# Shaping a nanobody against a lipocalin-like protein

The site on this lipocalin-like domain-containing protein from Polyangiaceae mixes greasy and charged side chains across strands, loops and a helix. A binder has to cover the nonpolar surface without stranding the neighboring charges away from water.

Target sequence: MRTRVSTALALAIALPAVAGCSKSPRDRLQGRWLGESIVNAPSDQVTRATGWVTGTALDFSGSKVTVTIPAESPRNGTFKVTKAEGDRLTVAFLRPEGSRDEAEFQMGPDDKKLHWNIGGGQEIVLAKIQN

Starting nanobody: EVQLVESGGGLVQPGGSLRLSCAASGFTLSNYVSSWVRQAPGKGLEWIGRIDNDGSTSYNPSLKSLVTISRDNSKNTLYLQMNSLRAEDTATYYCATRDEYPFGSVFFYWGQGTTVTVSS

Folding the sequences together gives this model.
């Protein structure tokens, strides 16, 4: 009797590599996203927070990311999608000094909006721009 | 509770000077990047400058000769000194803070604003 436990694995139900399935999370992020609004800002802060958000941009190109916020030099780094649960994405990036941060995003319908969780229950909503 | 409270605004004559304050409570300013921004009536936000947690400053090039940002850590207060004020400097002035260098470093503490009117 020799154990064949590994032969009885669910590997046989193997991942049907569905040809033509949806884009990878990394491919869904590609392009330039421009801030347009903020969700759940304190009511007395909404107008000024929205002003800051409209100067915010994310640019994903290949494995590179550029973050722009109002009046600051663009920040360049690399990124990797470390977790994807449908439209909810966890993205890690590496900064030039070698440290690593994570950000949480929610992809909106038809990949036209990106919701960026910035803490405190707040989200920046960005719209994908053409060209 | 975390707060940023701007003060020191008011009516000032052209050519005059004014110092604005932004008092922080509930957190230590020197652990963060702090910025001054302004919004003139009917206009969008204009960045004035920032002070990093190590005390280094950076300014909007168009305003650099007119403004100075400083921080007094013992009072947990950020300052904006403005000189040679003009009518176009009429605006509501805000302070805001963010982490030094996170990916997605966005401002998460915002003041209520203080209004400066430059008029003869």
């Amino acid at each position: 009797m020799r154990t064949r436990v590994s032969t009885a694995l669910a590997l046989a139900i193997a991942l049907p590599a569905v040809a033509g399935c949806s884009k990878s999370p990394r491919d869904r992020l590609q392009g330039r996203w421009l801030g347009e609004s903020i969700v759940n800002a304190p009511s007395d802060q909404v107008t000024r927070a929205t002003g800051w958000v409209t100067g915010t941009a994310l640019d994903f190109s290949g494995s590179k990311v550029t973050v722009t916020i109002p009046a600051e030099s663009p920040r360049n780094g690399t990124f990797k999608v470390t977790k994807a649960e449908g439209d909810r994405l966890t993205v890690a990036f590496l900064r030039p000094e070698g440290s690593r941060d994570e950000a949480e995003f929610q992809m909106g319908p038809d990949d036209k909006k990106l919701h960026w969780n910035i803490g405190g229950g707040q989200e920046i909503v960005l719209a994908k721009i053409q060209n | 509770e975390v707060q940023l409270v701007e003060s020191g605004g008011g009516l000032v004559q052209p050519g005059g000077s004014l110092r604005l304050s932004c008092a922080a409570s509930g957190f230590t300013l020197s652990n963060y990047v702090s910025s001054w921004v302004r919004q003139a009536p009917g206009k969008g936000l204009e960045w004035i400058g920032r002070i990093d947690n190590d005390g280094s400053t950076s300014y909007n090039p168009s305003l650099k000769s007119l403004v100075t940002i400083s921080r007094d850590n013992s009072k947990n207060t950020l300052y904006l000194q403005m000189n040679s004020l003009r009518a176009e400097d009429t605006a509501t002035y805000y302070c805001a803070t963010r982490d030094e260098y996170p990916f997605g470093s966005v401002f998460f503490y915002w003041g209520q604003g203080t209004t400066v009117t430059v008029s003869s």

All structures and binding effects here come from evaluating computer-modelled interfaces, not from measurement. Residues are numbered sequentially along each chain, not by an antibody scheme. Each trial mutates the working design, the best nanobody so far, and is compared with it.

## CDR3 and the target's strands

Q: What does Y101K/F103P do in CDR3?

A: The pair is predicted to be harmful. Binder Y101 originally rests against target R95, while binder F103 nestles among target V65, V67, F93, A103 and F105 and makes a backbone hydrogen bond to target D101. The variant cannot be placed reliably. Proline lacks both an aromatic ring and a backbone NH, which may matter, but the mutations are not separated.

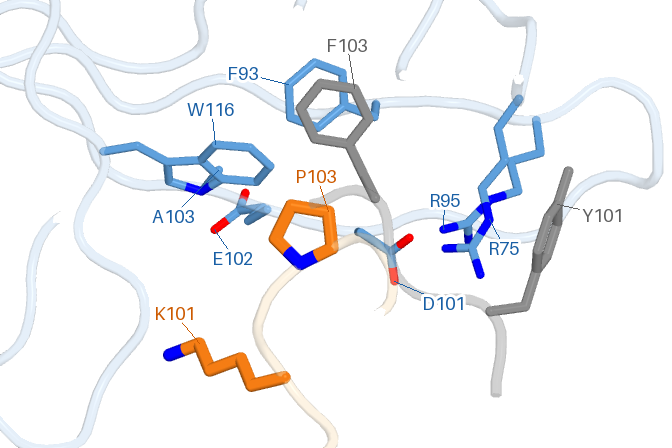
F103P and Y101K near target F93, R95 and D101, with old side chains gray, new ones orange and target residues blue. Each close-up shows one of several predicted models, with close polar atoms joined by dashes; the text goes by what most predictions agree on, which may be fewer bonds.

Q: How does S35R/Y101V/P102Q, spanning CDR1 and CDR3, fare?

A: The calculation disfavors it. Beforehand, binder S35 only grazes target W52, binder P102 grazes target R75, R95 and D101, and binder Y101 leans on that same R95. No dependable binding geometry emerges afterward, so the contacts cannot assign blame.

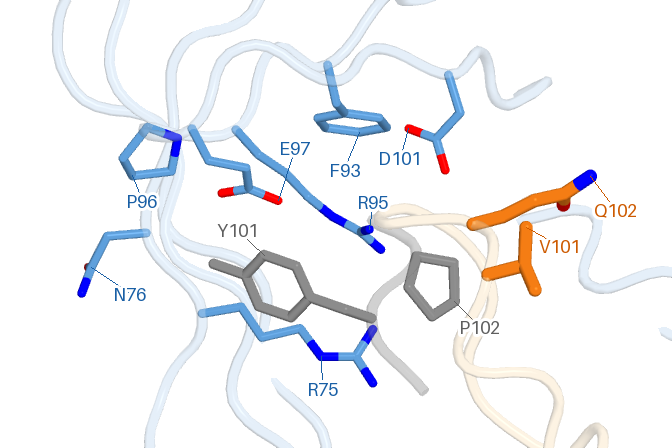
P102Q and Y101V with target R75, R95 and D101.

Q: What happens when the ring is enlarged by F103W?

A: The mutation is predicted to be harmless, but brings no gain and is not kept. Tryptophan still meets target V65, V67 and F93. It trades target A103, F105 and the backbone hydrogen bond for packing against target N76, R95 and D101, suggesting that this patch can accommodate another aromatic.

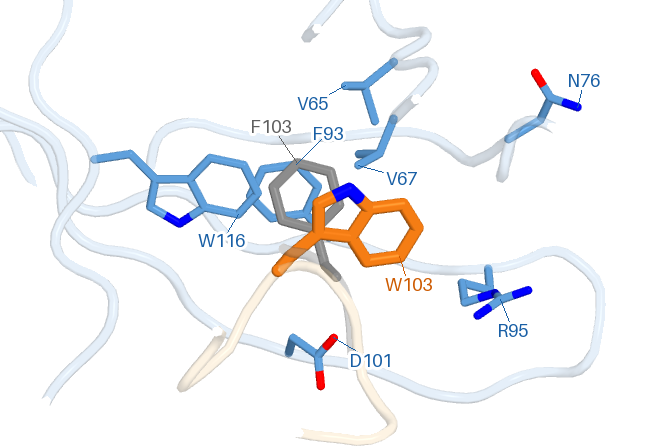
F103W among target V65, V67, F93 and R95.

Q: What is the effect of the acidic pair F103E/S105D?

A: It is disfavored. Binder S105 had a backbone hydrogen bond to target R75 and binder F103 had its nonpolar patch, whereas the variant finds no convincing placement. Burying a carboxylate where the ring sat is a plausible cost.

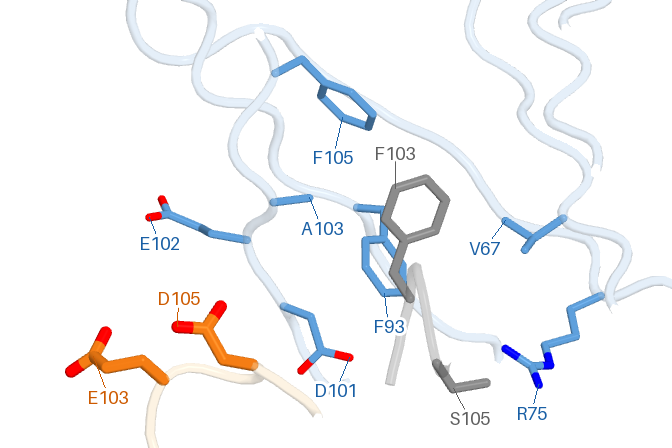
F103E and S105D laid onto the earlier design's pose, near target V67, R75 and F93.

Q: How does CDR3 respond to R98L/F103L/S105A?

A: This set is predicted to be harmful. Binder R98 had touched target I69 and formed a salt bridge with target E72, though close to the like charge of target R75. The mutations remove that arginine, the F103 ring and the S105 hydroxyl together, and the resulting model is too uncertain to show which loss matters.

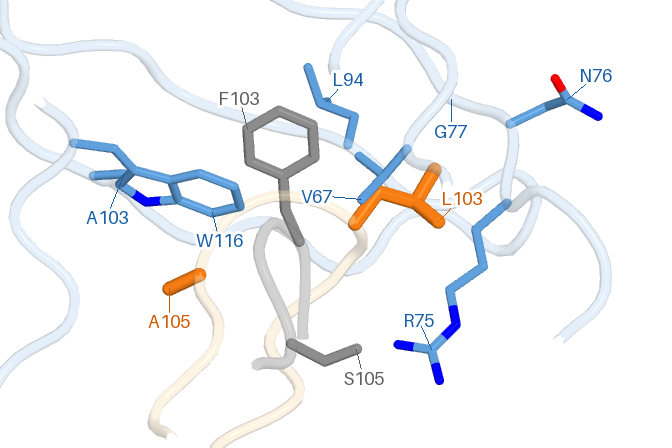
F103L and S105A near target V67, R75 and W116.

Q: What does S105E do alone?

A: It is favored by the calculation and enters the working design. Where serine offered a backbone hydrogen bond to target R75, glutamate forms a salt bridge with it, lies against target W52, I69 and R75, and makes a backbone hydrogen bond to target W52. The nanobody shifts, bringing its W47 onto target I69 and its R50 near target R75 and R95, while its R98 loses the bridge to target E72. Glutamate's charge and reach probably outweigh the costs.

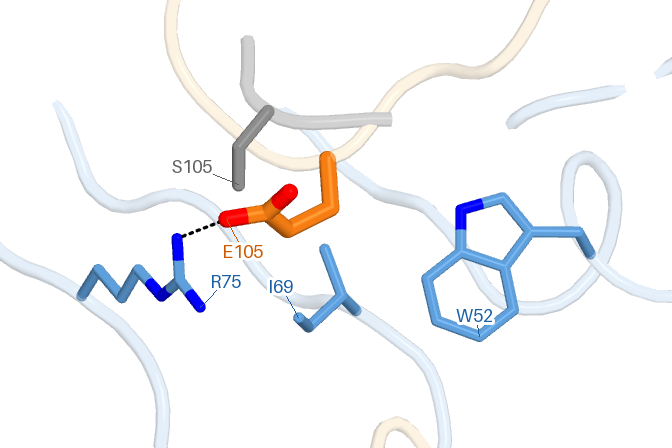
S105E with target W52, I69 and R75.

Q: With E105 in place, what follows from F103Q?

A: The mutation is predicted to be very harmful. The ring had been lying against target V67, F93 and R95, and the glutamine variant has no trustworthy bound arrangement. As a lone mutation, it suggests that even an uncharged polar group is a poor substitute here.

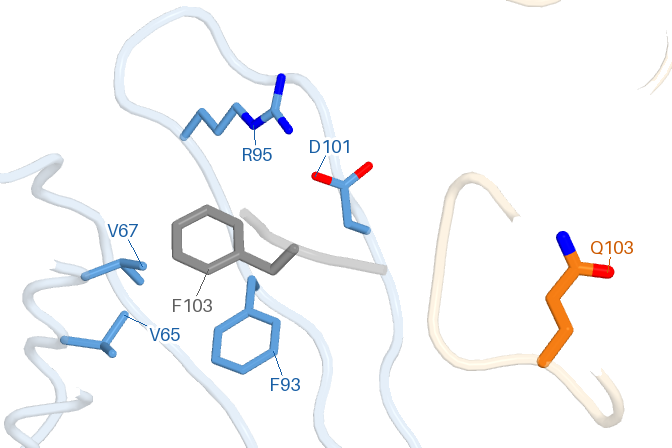
F103Q laid onto the earlier design's pose, beside target V67, F93 and R95.

Q: What comes of Y101K/P102G/G104A, on either side of binder F103?

A: The trio is predicted to be helpful and is carried forward. All three original residues merely brush the target. Binder K101 remains peripheral, but G102 makes a backbone hydrogen bond to target R95, and binder A104 reaches target W116. Binder F103 also gains backbone hydrogen bonds to target R75 and D101. The loop may settle more closely, though no single mutation can take the credit.

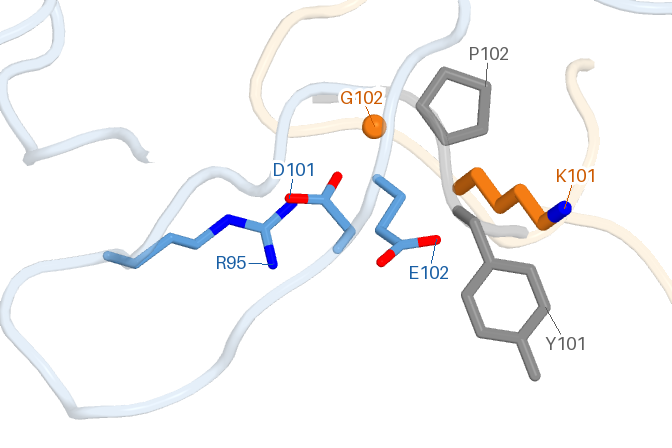
Y101K and P102G beside target R95, D101 and E102.

## CDR2 beside the strands

Q: How does the conservative mutation R50K fare?

A: The calculation strongly disfavors it. Binder R50 sits near the like charge of target R75, while lysine keeps no consistent contact. Binder F103 also loses its packing with target V65 and N76 and its backbone bond to target D101. The local contacts do not explain the result; arginine may help support CDR3.

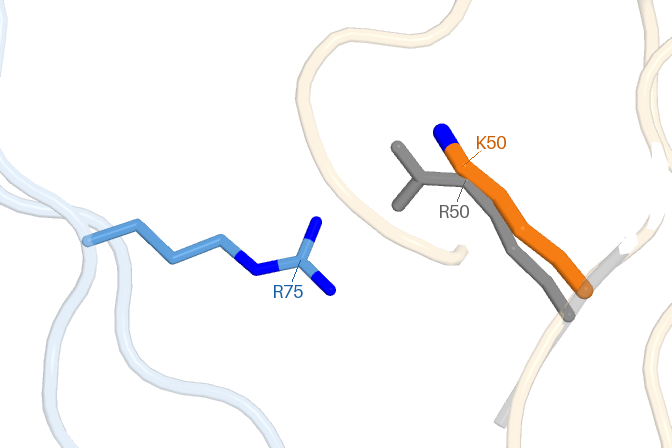
R50K with target R75.

## CDR3 across the helix and strands

Q: What does F107V/F108H do farther along CDR3?

A: It is predicted to be very harmful. Valine still touches target W52, as binder F107 did. Binder F108 had covered target I118, G119 and G120 with a backbone hydrogen bond to target Q122, whereas histidine only rests against Q122. Binder W47 also leaves target I69. Reduced nonpolar coverage is a likely cause.

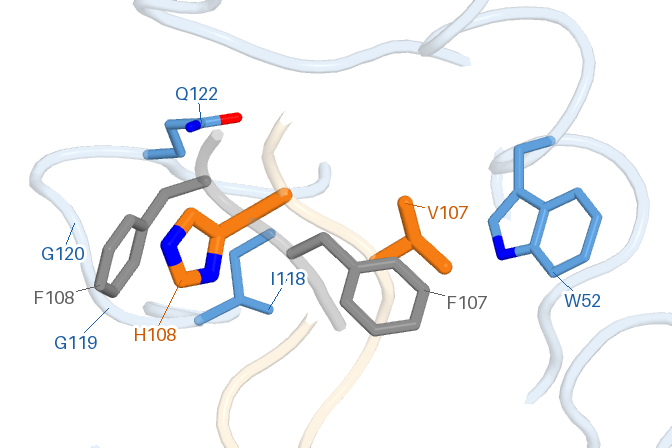
F108H and F107V with target W52, I118, G119 and Q122.

Q: What about F108R by itself?

A: It is predicted to be harmless, and the working design stays unchanged. Arginine preserves the contacts with target G119, G120 and Q122 and replaces packing on target I118 with a hydrogen bond to its backbone. A ring therefore seems optional here.

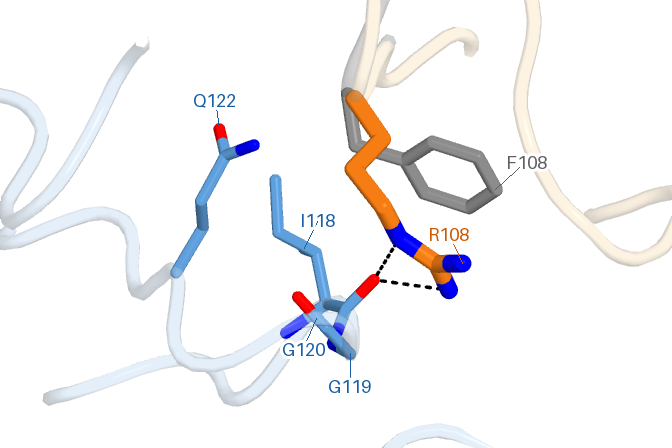
F108R beside target I118, G119, G120 and Q122.

Q: What results from F103I/F107Y?

A: The pair is strongly disfavored. Isoleucine retains target F93 and R95 but misses target V65 and V67. Tyrosine leaves target W52 for target I38, A49, I118 and Q122. The nanobody shifts, and its E105 loses the backbone bond to target W52. Either mutation could be responsible.

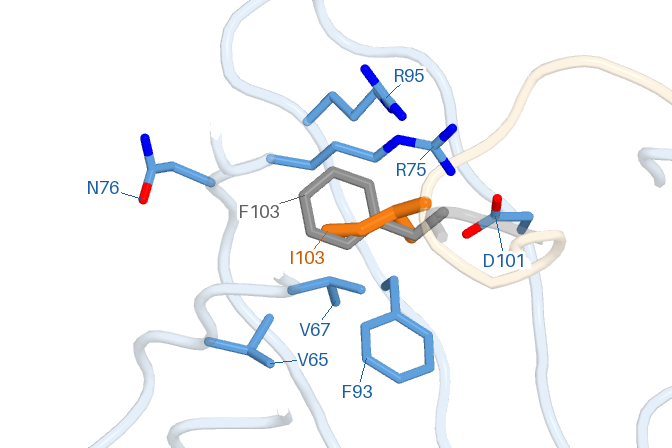
F103I with target V65, V67, F93 and R95.

Q: How does F103L/F107I/F108R compare?

A: It is predicted to be very harmful. Leucine keeps the backbone bonds of binder F103 but no longer packs against target V65, R75 or N76, and binder G102 loses its bond to target R95. Binder I107 still meets target W52, and binder R108 stays by target I118 and G119. Since F108R alone is neutral, suspicion falls on the other two mutations.

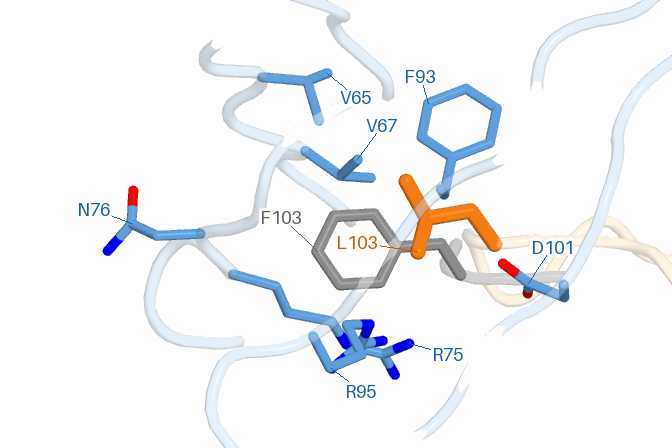
F103L among target V65, V67, R75 and F93.

Q: What is the effect of K101H/F103W?

A: The calculation disfavors it. Histidine, like lysine, only skims the target. Tryptophan maintains the backbone bonds but gives up target V65 and N76, and the bond from binder G102 to target R95 disappears. F103W alone is neutral in the starting design, so the remodelled loop may have less room, or histidine may contribute.

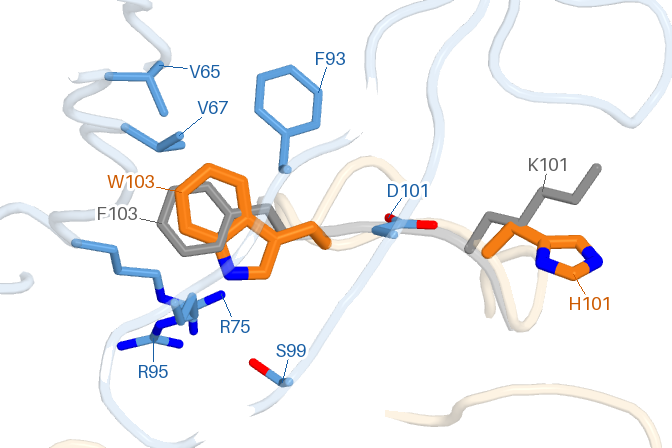
F103W and K101H near target V67, F93, R95 and D101.

## The base and tip of CDR3

Q: What does R98A/Y109V do at the loop's base?

A: The pair is predicted to be helpful and joins the working design. Binder R98 by now has no stable target contact, nor does alanine, and both tyrosine and valine only graze target Q45. Elsewhere, backbone hydrogen bonds appear from binder K101 to target D101 and from binder G102 to target R75, although binder E100 nears the like charge of target D101. The benefit seems indirect, perhaps through loop shape.

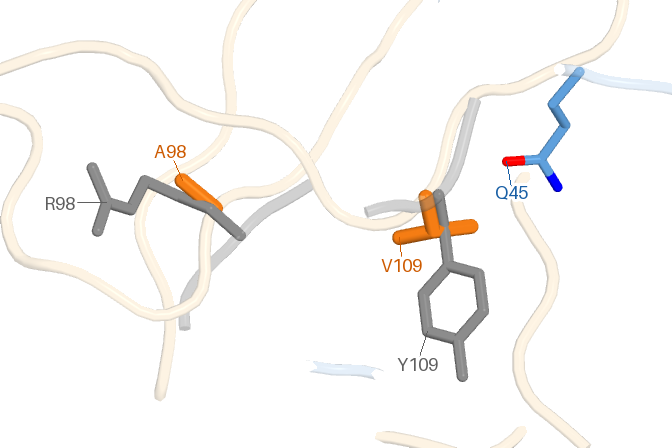
Y109V and R98A with target Q45.

Q: What happens with G102S at the tip?

A: The calculation is indifferent, and glycine stays. Its backbone hydrogen bonds to target R75 and D101 give way to glancing contacts, and binder K101 loses its own bond. Meanwhile binder F103 regains packing against target R75 and binder E100 escapes target D101, which may compensate.

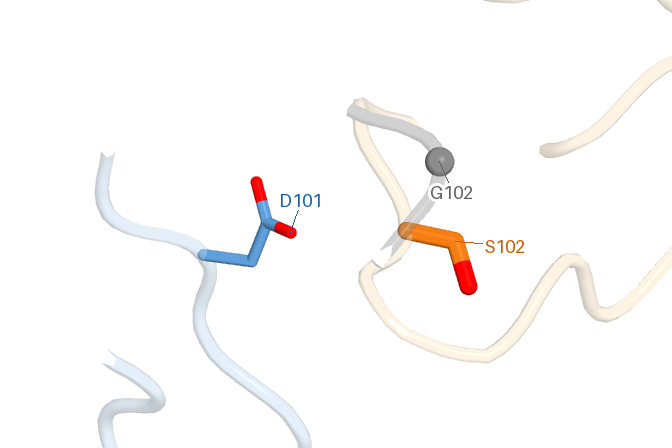
G102S beside target D101.

## The whole interface

The best design carries R98A/Y101K/P102G/G104A/S105E/Y109V. The calculation strongly favors it over the start and models its interface with confidence.

Final nanobody: EVQLVESGGGLVQPGGSLRLSCAASGFTLSNYVSSWVRQAPGKGLEWIGRIDNDGSTSYNPSLKSLVTISRDNSKNTLYLQMNSLRAEDTATYYCATADEKGFAEVFFVWGQGTTVTVSS

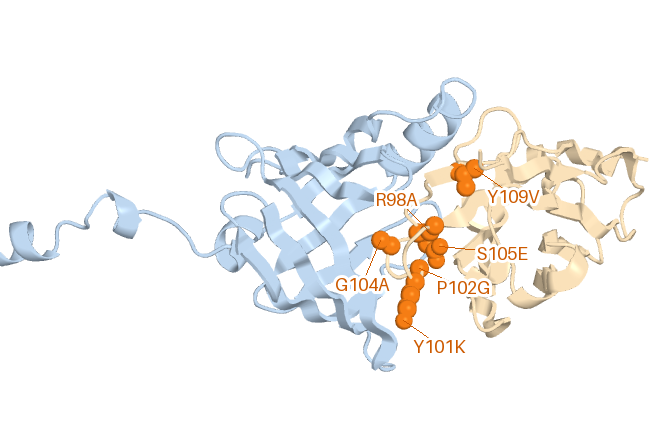
The whole final complex, with the target pale blue, the binder pale orange and side chains that differ from the start as orange spheres.

The predictions favor a CDR3 that places phenylalanine at 103 against target V65, V67 and F93, and glutamate at 105 against target R75. Small residues at binder 102 and 104 accompany backbone bonding along the strands and contact with target W116. Binder F107 covers target W52 together with framework V37, L45, W47 and W110, while binder V106, never varied, meets target W116, I118 and I124.

Binder 108 accepts phenylalanine or arginine, 102 accepts glycine or serine, and smaller residues at 98 and 109 are favored as a pair. The predictions argue against lysine in place of binder R50, polar side chains at 103, and combinations that put aliphatic residues at 103 or replace F107.